A valine near the end of the target chain offers its backbone for hydrogen bonding, in a strand beside a patch of greasy side chains. The target is an antibiotic biosynthesis monooxygenase from Actinomycetes, and the binder is an antibody Fv, numbered sequentially along each chain. Every structure and outcome here comes from computation rather than from a laboratory measurement.

Target: MSIVTVLDITFIADKAEEALGLFDDILVATRAFEGCEGVDVLVQQDDKTRVLVIERWASIEADTAYRAWRASEGPSPLAAYIAAAPTVRFFDPR

Starting design: VH: EVKLLESGGGLVQPGGSLKLSCAASGFTFSDHWMNWVRQAPGKGLEWIGEIKPDSSEINYTPSLKDKFIISRDNAKNTLYLQMIKVRSEDTALYYCVRFYDKKGYMESWGQGTLVTVSA VL: QAVVTQESALTTSPGETVTLTCRSSTGNVFTLFPLNWVQEKPDHLFTGLIGGVSKRLPGVPARFSGSLIGDKAALTITGAQTEDEAIYFCALEQVNSWVFGGGTKLTVL

Predicted structure:
Amino acid sequence: MSIVTVLDITFIADKAEEALGLFDDILVATRAFEGCEGVDVLVQQDDKTRVLVIERWASIEADTAYRAWRASEGPSPLAAYIAAAPTVRFFDPR
Amino acid sequence: EVKLLESGGGLVQPGGSLKLSCAASGFTFSDHWMNWVRQAPGKGLEWIGEIKPDSSEINYTPSLKDKFIISRDNAKNTLYLQMIKVRSEDTALYYCVRFYDKKGYMESWGQGTLVTVSA
Amino acid sequence: QAVVTQESALTTSPGETVTLTCRSSTGNVFTLFPLNWVQEKPDHLFTGLIGGVSKRLPGVPARFSGSLIGDKAALTITGAQTEDEAIYFCALEQVNSWVFGGGTKLTVL
């Protein structure tokens, strides 16, 4: 059963463009990971520090394997650019 | 072997001040972020704050930032916690904690020093 | 501020496999910020077990492992021993702060 993972991230104001550039590099491996069906990065129109990351996964098992792999590498380099506690939510596609 | 030894705890009256120390050995103290954590009787753990190796960054739990001052003396391999205007809810065991490698992994803990705030 | 939730108590027997869980109100943010597992033995003897969800810290027995199960972090003890009776805390890094769970009391009978 496919799932959608939504990351809600707020970047530090003067670092948002640098953070998005780093994120583009990080997402290369994400999009290549087994079971990833695509990733969209949405930047809020009236606040360029607010970003939603929409990840489509073939299954919860694929999503979990990906997240376990990322966690095994230690803290994300993206963490240094984050201004407020992010959220991650799972959704069922309709 | 990493060793962390807290001291300076004891009985203090409400409104008083107290300075805790943590003597570190068995590693290069000046390379590591250090933390203070406390545990009130019958309660869980509460992170107080952390300090960067060069002291250029010090972070606190927001509700505690006006009550505590963290500092370090790298020449003496010592971490400090200054407690200000203590209240009865500050009664706890206070622990010194080292990150394993870099900021992120709480690995080595001291034995704790008891602070009792009593009228 | 995130709320970190753990089971209050679990009971197991020697040789059994038991899994403790840890959930953040912010969801599975553990790929961005580290989650740690810490053991408290009697009399307030604290030792780090797991860092970054799954990294076993030096000196930690191989029966301890960390993983993810959906939106939760999990600590699994495979072949529990009587000396594993302890309180287990998870700790989550936030932006420039740390939050502990309430701790799980594990009884091994």
């Amino acid at each position: 059963m496919s799932i959608v993972t939504v990351l809600d991230i707020t970047f530090i104001a003067d670092k948002a463009e640098e953070a998005l550039g780093l994120f583009d590099d990080i997402l290369v491996a994400t999009r290549a990971f087994e079971g990833c069906e695509g990733v969209d990065v949405l930047v809020q129109q009236d606040d360029k520090t607010r970003v939603l990351v929409i990840e489509r996964w073939a299954s919860i098992e694929a999503d979990t394997a990906y997240r376990a792999w990322r966690a095994s590498e230690g803290p994300s380099p993206l963490a240094a650019y984050i201004a407020a506690a992010p959220t991650v939510r799972f959704f069922d596609p309709r | 072997e990493v060793k962390l030894l807290e001291s300076g705890g004891g009985l203090v009256q409400p409104g008083g001040s107290l300075k805790l120390s943590c003597a570190a050995s068995g590693f290069t103290f000046s390379d590591h972020w250090m933390n203070w954590v406390r545990q009130a009787p019958g309660k869980g753990l509460e992170w107080i704050g952390e300090i960067k190796p060069d002291s250029s960054e010090i972070n606190y739990t927001p509700s505690l930032k006006d009550k505590f001052i963290i500092s370090r003396d790298n020449a003496k391999n010592t971490l400090y916690l200054q407690m200000i205007k203590v209240r009865s809810e500050d009664t706890a065991l206070y622990y010194c904690v080292r990150f394993y490698d870099k900021k992120g992994y709480m690995e080595s803990w001291g034995q704790g020093t008891l602070v009792t705030v009593s009228a | 501020q995130a709320v970190v939730t753990q089971e209050s108590a679990l009971t197991t027997s020697p040789g059994e496999t038991v899994t403790l869980t840890c959930r953040s109100s912010t969801g599975n943010v553990f790929t961005l910020f580290p989650l740690n597992w810490v053991q408290e033995k009697p009399d307030h003897l604290f030792t780090g077990l797991i860092g970054g969800v799954s990294k076993r810290l030096p000196g930690v027995p191989a029966r301890f492992s960390g993983s993810l199960i959906g939106d939760k972090a999990a600590l699994t003890i495979t072949g529990a021993q009587t000396e594993d009776e302890a309180i287990y805390f998870c700790a989550l890094e936030q932006v420039n702060s740390w939050v502990f769970g309430g701790g799980t009391k594990l009884t091994v009978l």

Round 1 tries light-chain G27S, where glycine grazes target V88 and R89. When it comes to this edit, predicted binding gets far worse. No reliable pose emerges. The loop may need a backbone shape, or a close fit, that favors glycine.

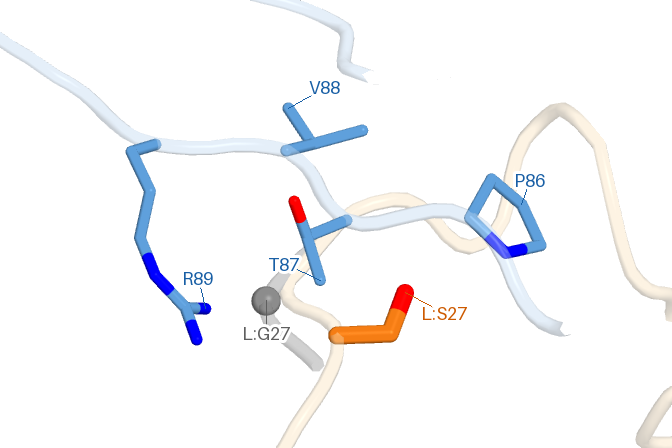
Light-chain G27S overlaid on the earlier pose near target V88 and R89, with the old side chain gray, the new one orange and target residues blue. Only one of the repeated predictions is pictured each time, with dashes for its possible hydrogen bonds; the text goes by what most predictions agree on, which may be fewer bonds.

Round 2 makes light-chain N28W, replacing an asparagine that brushes target R67, V88 and F90. Relative to the running best, modelled binding deteriorates sharply. The binder cannot be placed with confidence, perhaps because a bulky, hydrophobic ring is a poor substitute for a small polar group here.

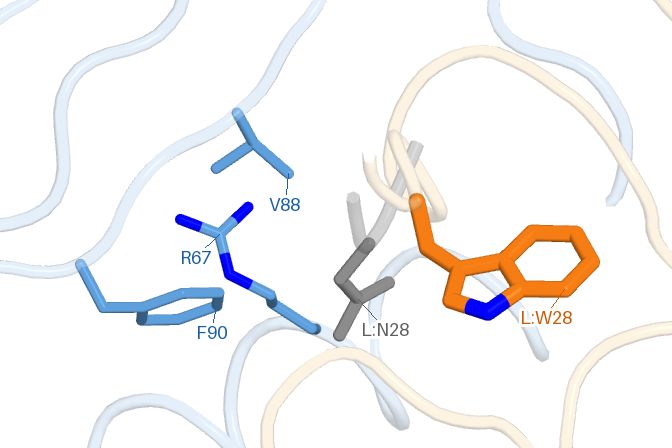
Light-chain N28W with target R67, V88 and F90.

Round 3 combines heavy-chain Y105T with light-chain T26Y, N28M and P34F. Heavy-chain Y105 skims target G74 and P75. In the light chain, T26 packs against target T87 and hydrogen-bonds with V88 and R89 through backbone, N28 sits as before, and P34 grazes target P75. The variant's predicted grip is looser than before. Light-chain Y26 adds target A85 and light-chain F34 presses on target P75, but heavy-chain T105 has no stable contact, and other packing on target R67, I82 and A83 is lost. No single edit can be blamed.

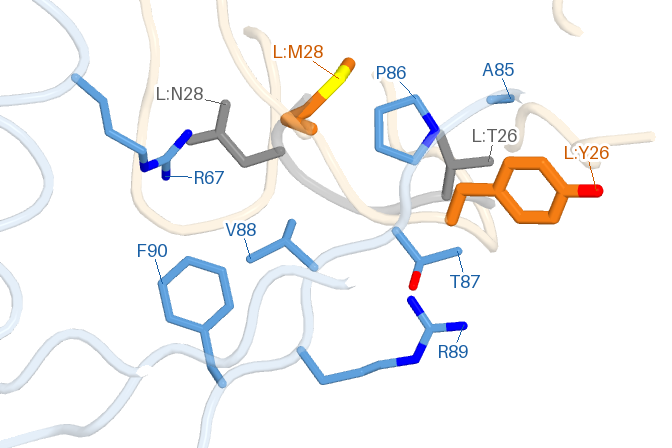
Light-chain T26Y and N28M with target R67 and A85 through F90.

Round 4 tests light-chain F33D, where the ring lies against target A79, I82 and P86. Here, expected binding gets much worse. No dependable pose remains. A charged carboxylate probably gives up its water for little return on this nonpolar surface.

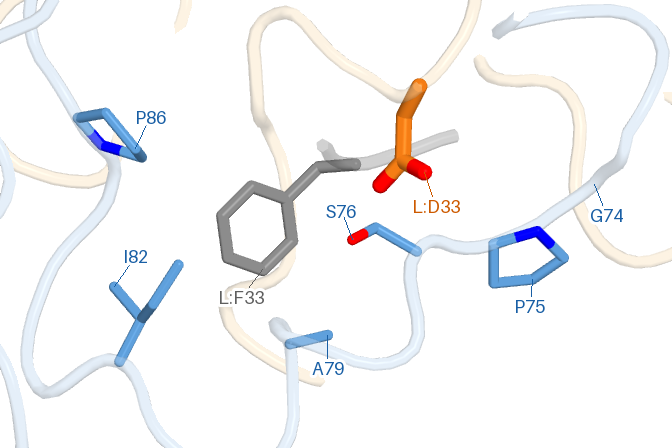
Light-chain F33D with target A79, I82 and P86.

Round 5 makes light-chain T26H, changing the threonine that rests on target T87 and bonds with V88 and R89. Against the running best, computed binding improves, and the edit is carried forward. Histidine keeps the T87 packing and the backbone pairing with V88, although the R89 bond drops out. These contacts do not explain the gain.

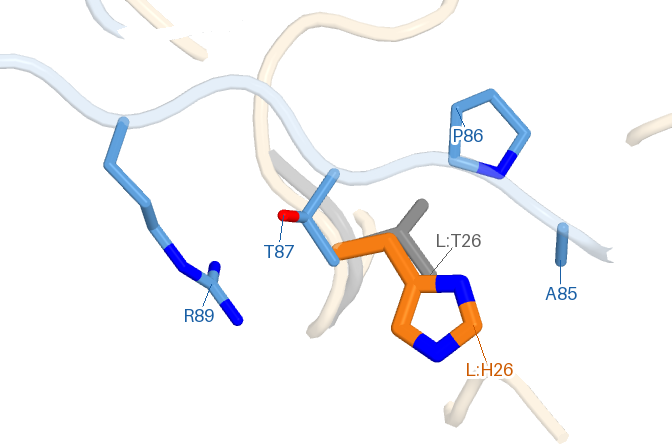
Light-chain T26H with target A85, P86, T87 and R89.

Round 6 tries light-chain F33I, again at the ring covering target A79, I82 and P86. This variant's modelled grip is far looser than before, with no trustworthy pose. Since isoleucine fares badly just as aspartate does, being greasy seems insufficient; the patch likely needs phenylalanine's reach and flat face.

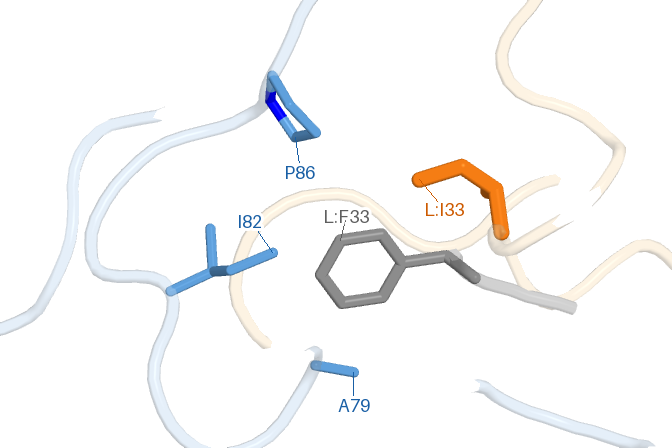
Light-chain F33I overlaid on the earlier pose near target A79, I82 and P86.

Round 7 makes light-chain N28F. In the running best, this asparagine pairs its backbone with that of target V88. With this edit, predicted binding gets worse. Phenylalanine only grazes V88, and neighboring contacts shift toward target L7, A71 and L78 and away from T87 and R67. A hydrophobic side chain may unsettle the loop's fit along the strand.

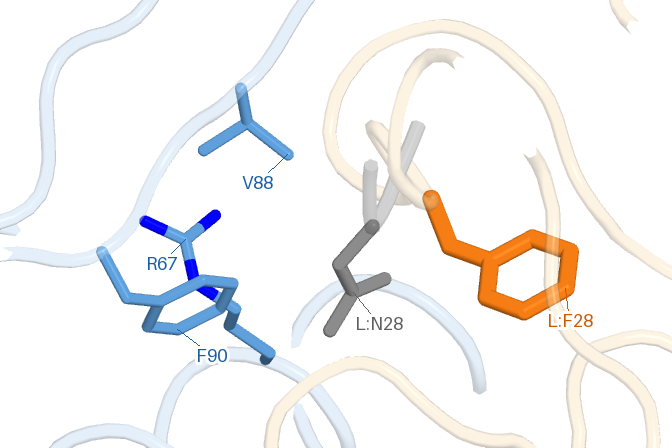
Light-chain N28F with target R67, V88 and F90.

Round 8 tests light-chain T31Y, where threonine leans on target R67 and R70. Relative to the running best, expected binding improves, so the tyrosine stays. It packs against both arginines, reaches target A71 and hydrogen-bonds to R67. A broad ring with a polar tip plausibly suits arginine's long stem and charged end.

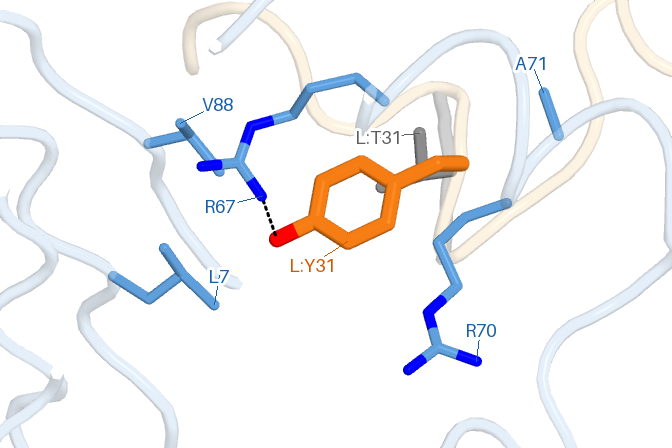
Light-chain T31Y with target R67, R70 and A71.

Round 9 makes light-chain V29T, at a valine touching target P86, T87 and V88. The variant's computed grip is tighter than before, and it becomes the running best. Threonine keeps P86 and T87 but releases V88, while light-chain L32 gains target L7. Swapping a methyl for a hydroxyl preserves the branched shape and may let the loop settle differently.

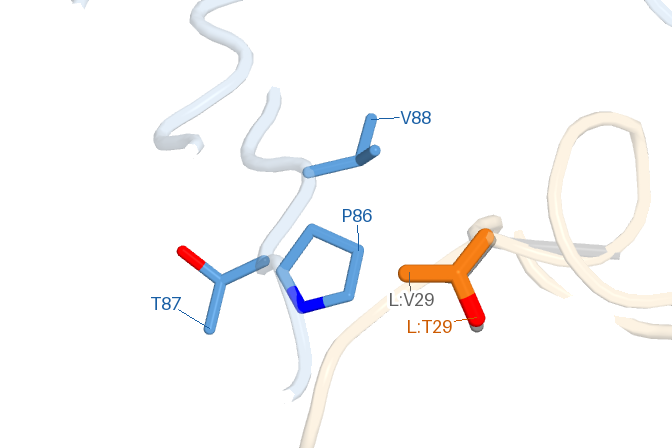
Light-chain V29T with target P86, T87 and V88.

Round 10 combines heavy-chain G104Y and M106S with light-chain H26T and L32F. Neither heavy-chain residue has a stable target contact. Light-chain H26 now engages target T87, V88 and R89, and light-chain L32 touches target L7 and P86. For this combination, predicted binding gets better, and all the edits are kept, restoring the original threonine.

Light-chain T26 holds the same contacts, while light-chain F32 spreads across target L7, S76, L78 and I82. The edited heavy-chain residues still make no lasting contact, but nearby heavy-chain K102 now hydrogen-bonds to the backbone of target S72, E73 and G74. Light-chain Y31 lets go of target R67 and A71. Fuller hydrophobic packing and the lysine's bonds could both help, but the credit cannot be divided.

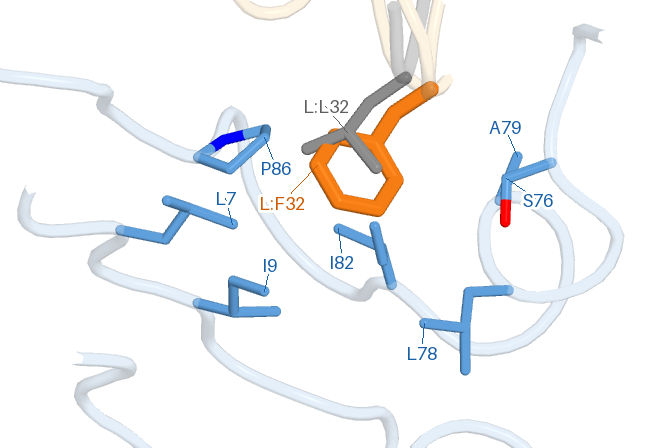
Light-chain L32F with target L7, S76, L78, I82 and P86.

Round 11 brings together light-chain G27E, F32Y, F33D and G52I. G27 brushes target V88 and R89, the phenylalanines cover the patch around target I82, and G52 grazes target A71. Compared with the running best, modelled binding deteriorates severely. No convincing pose is found. F33D alone had a similar effect earlier and may be enough to explain this.

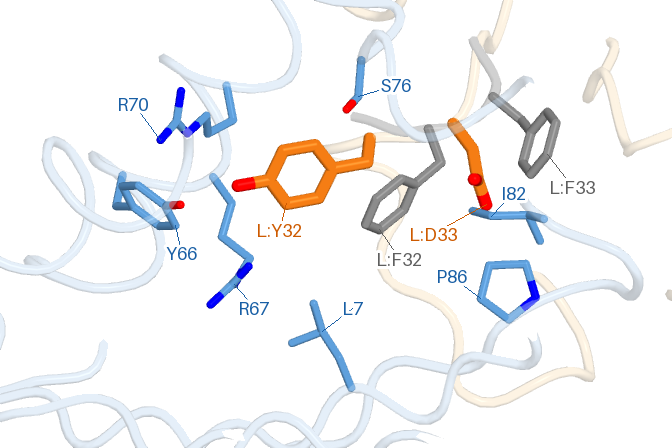
Light-chain F32Y and F33D overlaid on the earlier pose near target L7, S76, I82 and P86.

Round 12 isolates light-chain F32Y, at the ring contacting target L7, S76, L78 and I82. The variant's expected grip is looser than before. Tyrosine touches the same residues, though light-chain T26 loses its packing on target T87. The added hydroxyl may be costly to bury in this mostly hydrophobic pocket.

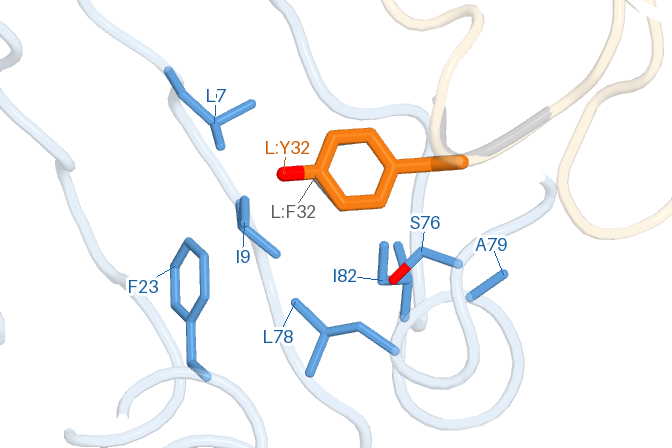
Light-chain F32Y with target L7, S76, L78 and I82.

Round 13 tries light-chain N28L, where asparagine now just brushes target R67 and V88. When it comes to leucine, computed binding gets far worse. Its own contacts are similar, but its neighbors rearrange and heavy-chain K102 loses its bonds to target S72 and G74. Even a hydrophobic residue of similar size fares poorly, suggesting that asparagine's polar amide helps shape the loop.

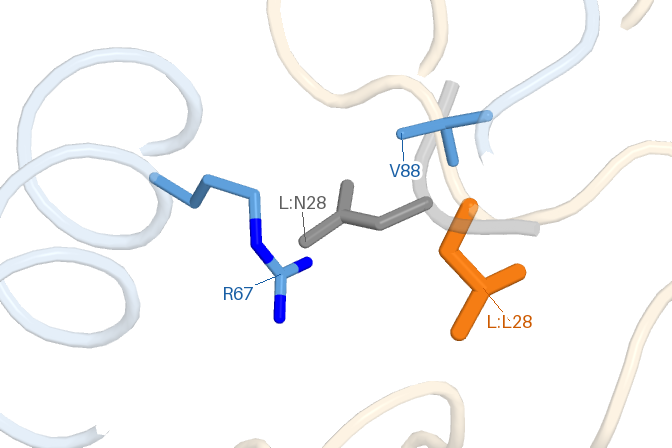
Light-chain N28L with target R67 and V88.

Round 14 makes light-chain Y31L. The tyrosine now lies against target R70, G74 and S76, pairing backbones with S76. Relative to the running best, predicted binding deteriorates. Leucine keeps the backbone bond but loses the packing, and heavy-chain K102 no longer hydrogen-bonds to target G74. Like the original threonine, leucine probably covers too little of this surface.

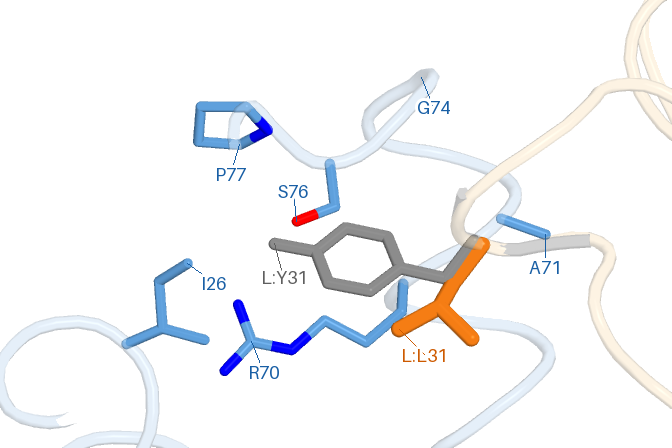
Light-chain Y31L with target R70, G74 and S76.

Round 15 tests light-chain G52F, at the glycine skimming target A71. This variant's modelled grip is much looser than before. The ring packs against target G74 and P75, while heavy-chain K102 loses its bonds to target S72, E73 and G74. The new bulk apparently crowds out the lysine, trading hydrogen bonds for less useful packing.

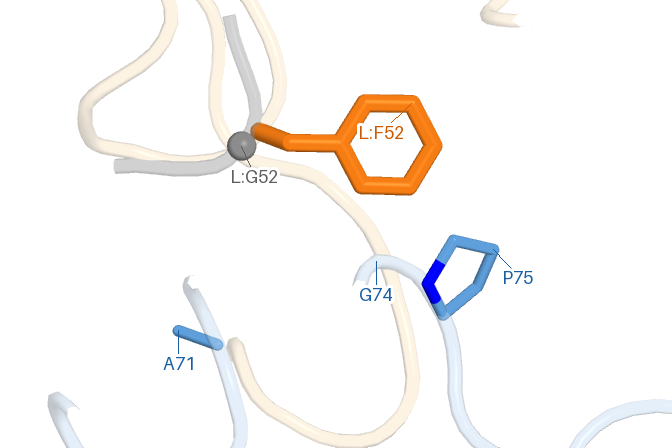
Light-chain G52F with target A71, G74 and P75.

The overall best is the design from round 10, carrying light-chain V29T, T31Y and L32F and heavy-chain G104Y and M106S. It is predicted to bind far better than the start, with a confidently modelled interface.

Final design: VH: EVKLLESGGGLVQPGGSLKLSCAASGFTFSDHWMNWVRQAPGKGLEWIGEIKPDSSEINYTPSLKDKFIISRDNAKNTLYLQMIKVRSEDTALYYCVRFYDKKYYSESWGQGTLVTVSA VL: QAVVTQESALTTSPGETVTLTCRSSTGNTFYFFPLNWVQEKPDHLFTGLIGGVSKRLPGVPARFSGSLIGDKAALTITGAQTEDEAIYFCALEQVNSWVFGGGTKLTVL

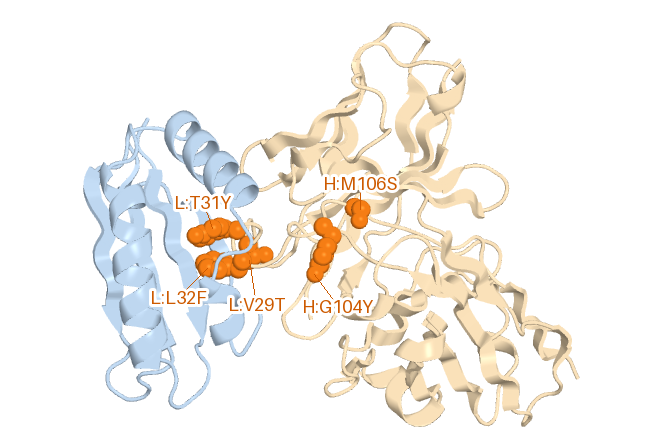
The final complex, with the target pale blue, the binder pale orange and side chains that differ from the start as orange spheres.

The predictions favor a binder led by its first light-chain loop. Along target P86 to R89, they favor backbone hydrogen bonds from light-chain 25 and 26, with threonine or histidine at 26 and threonine at 29. The hydrophobic patch of target L7, L78, A79, I82 and P86 suits phenylalanines at light-chain 32 and 33. Tyrosine at light-chain 31 covers the surface by target R70, and heavy-chain K102 bonds to the backbone of target S72 to G74.

They disfavor replacing the glycines at light-chain 27 and 52, putting hydrophobic side chains in place of light-chain N28, adding a hydroxyl to light-chain F32, or giving up the ring at light-chain 31 or 33.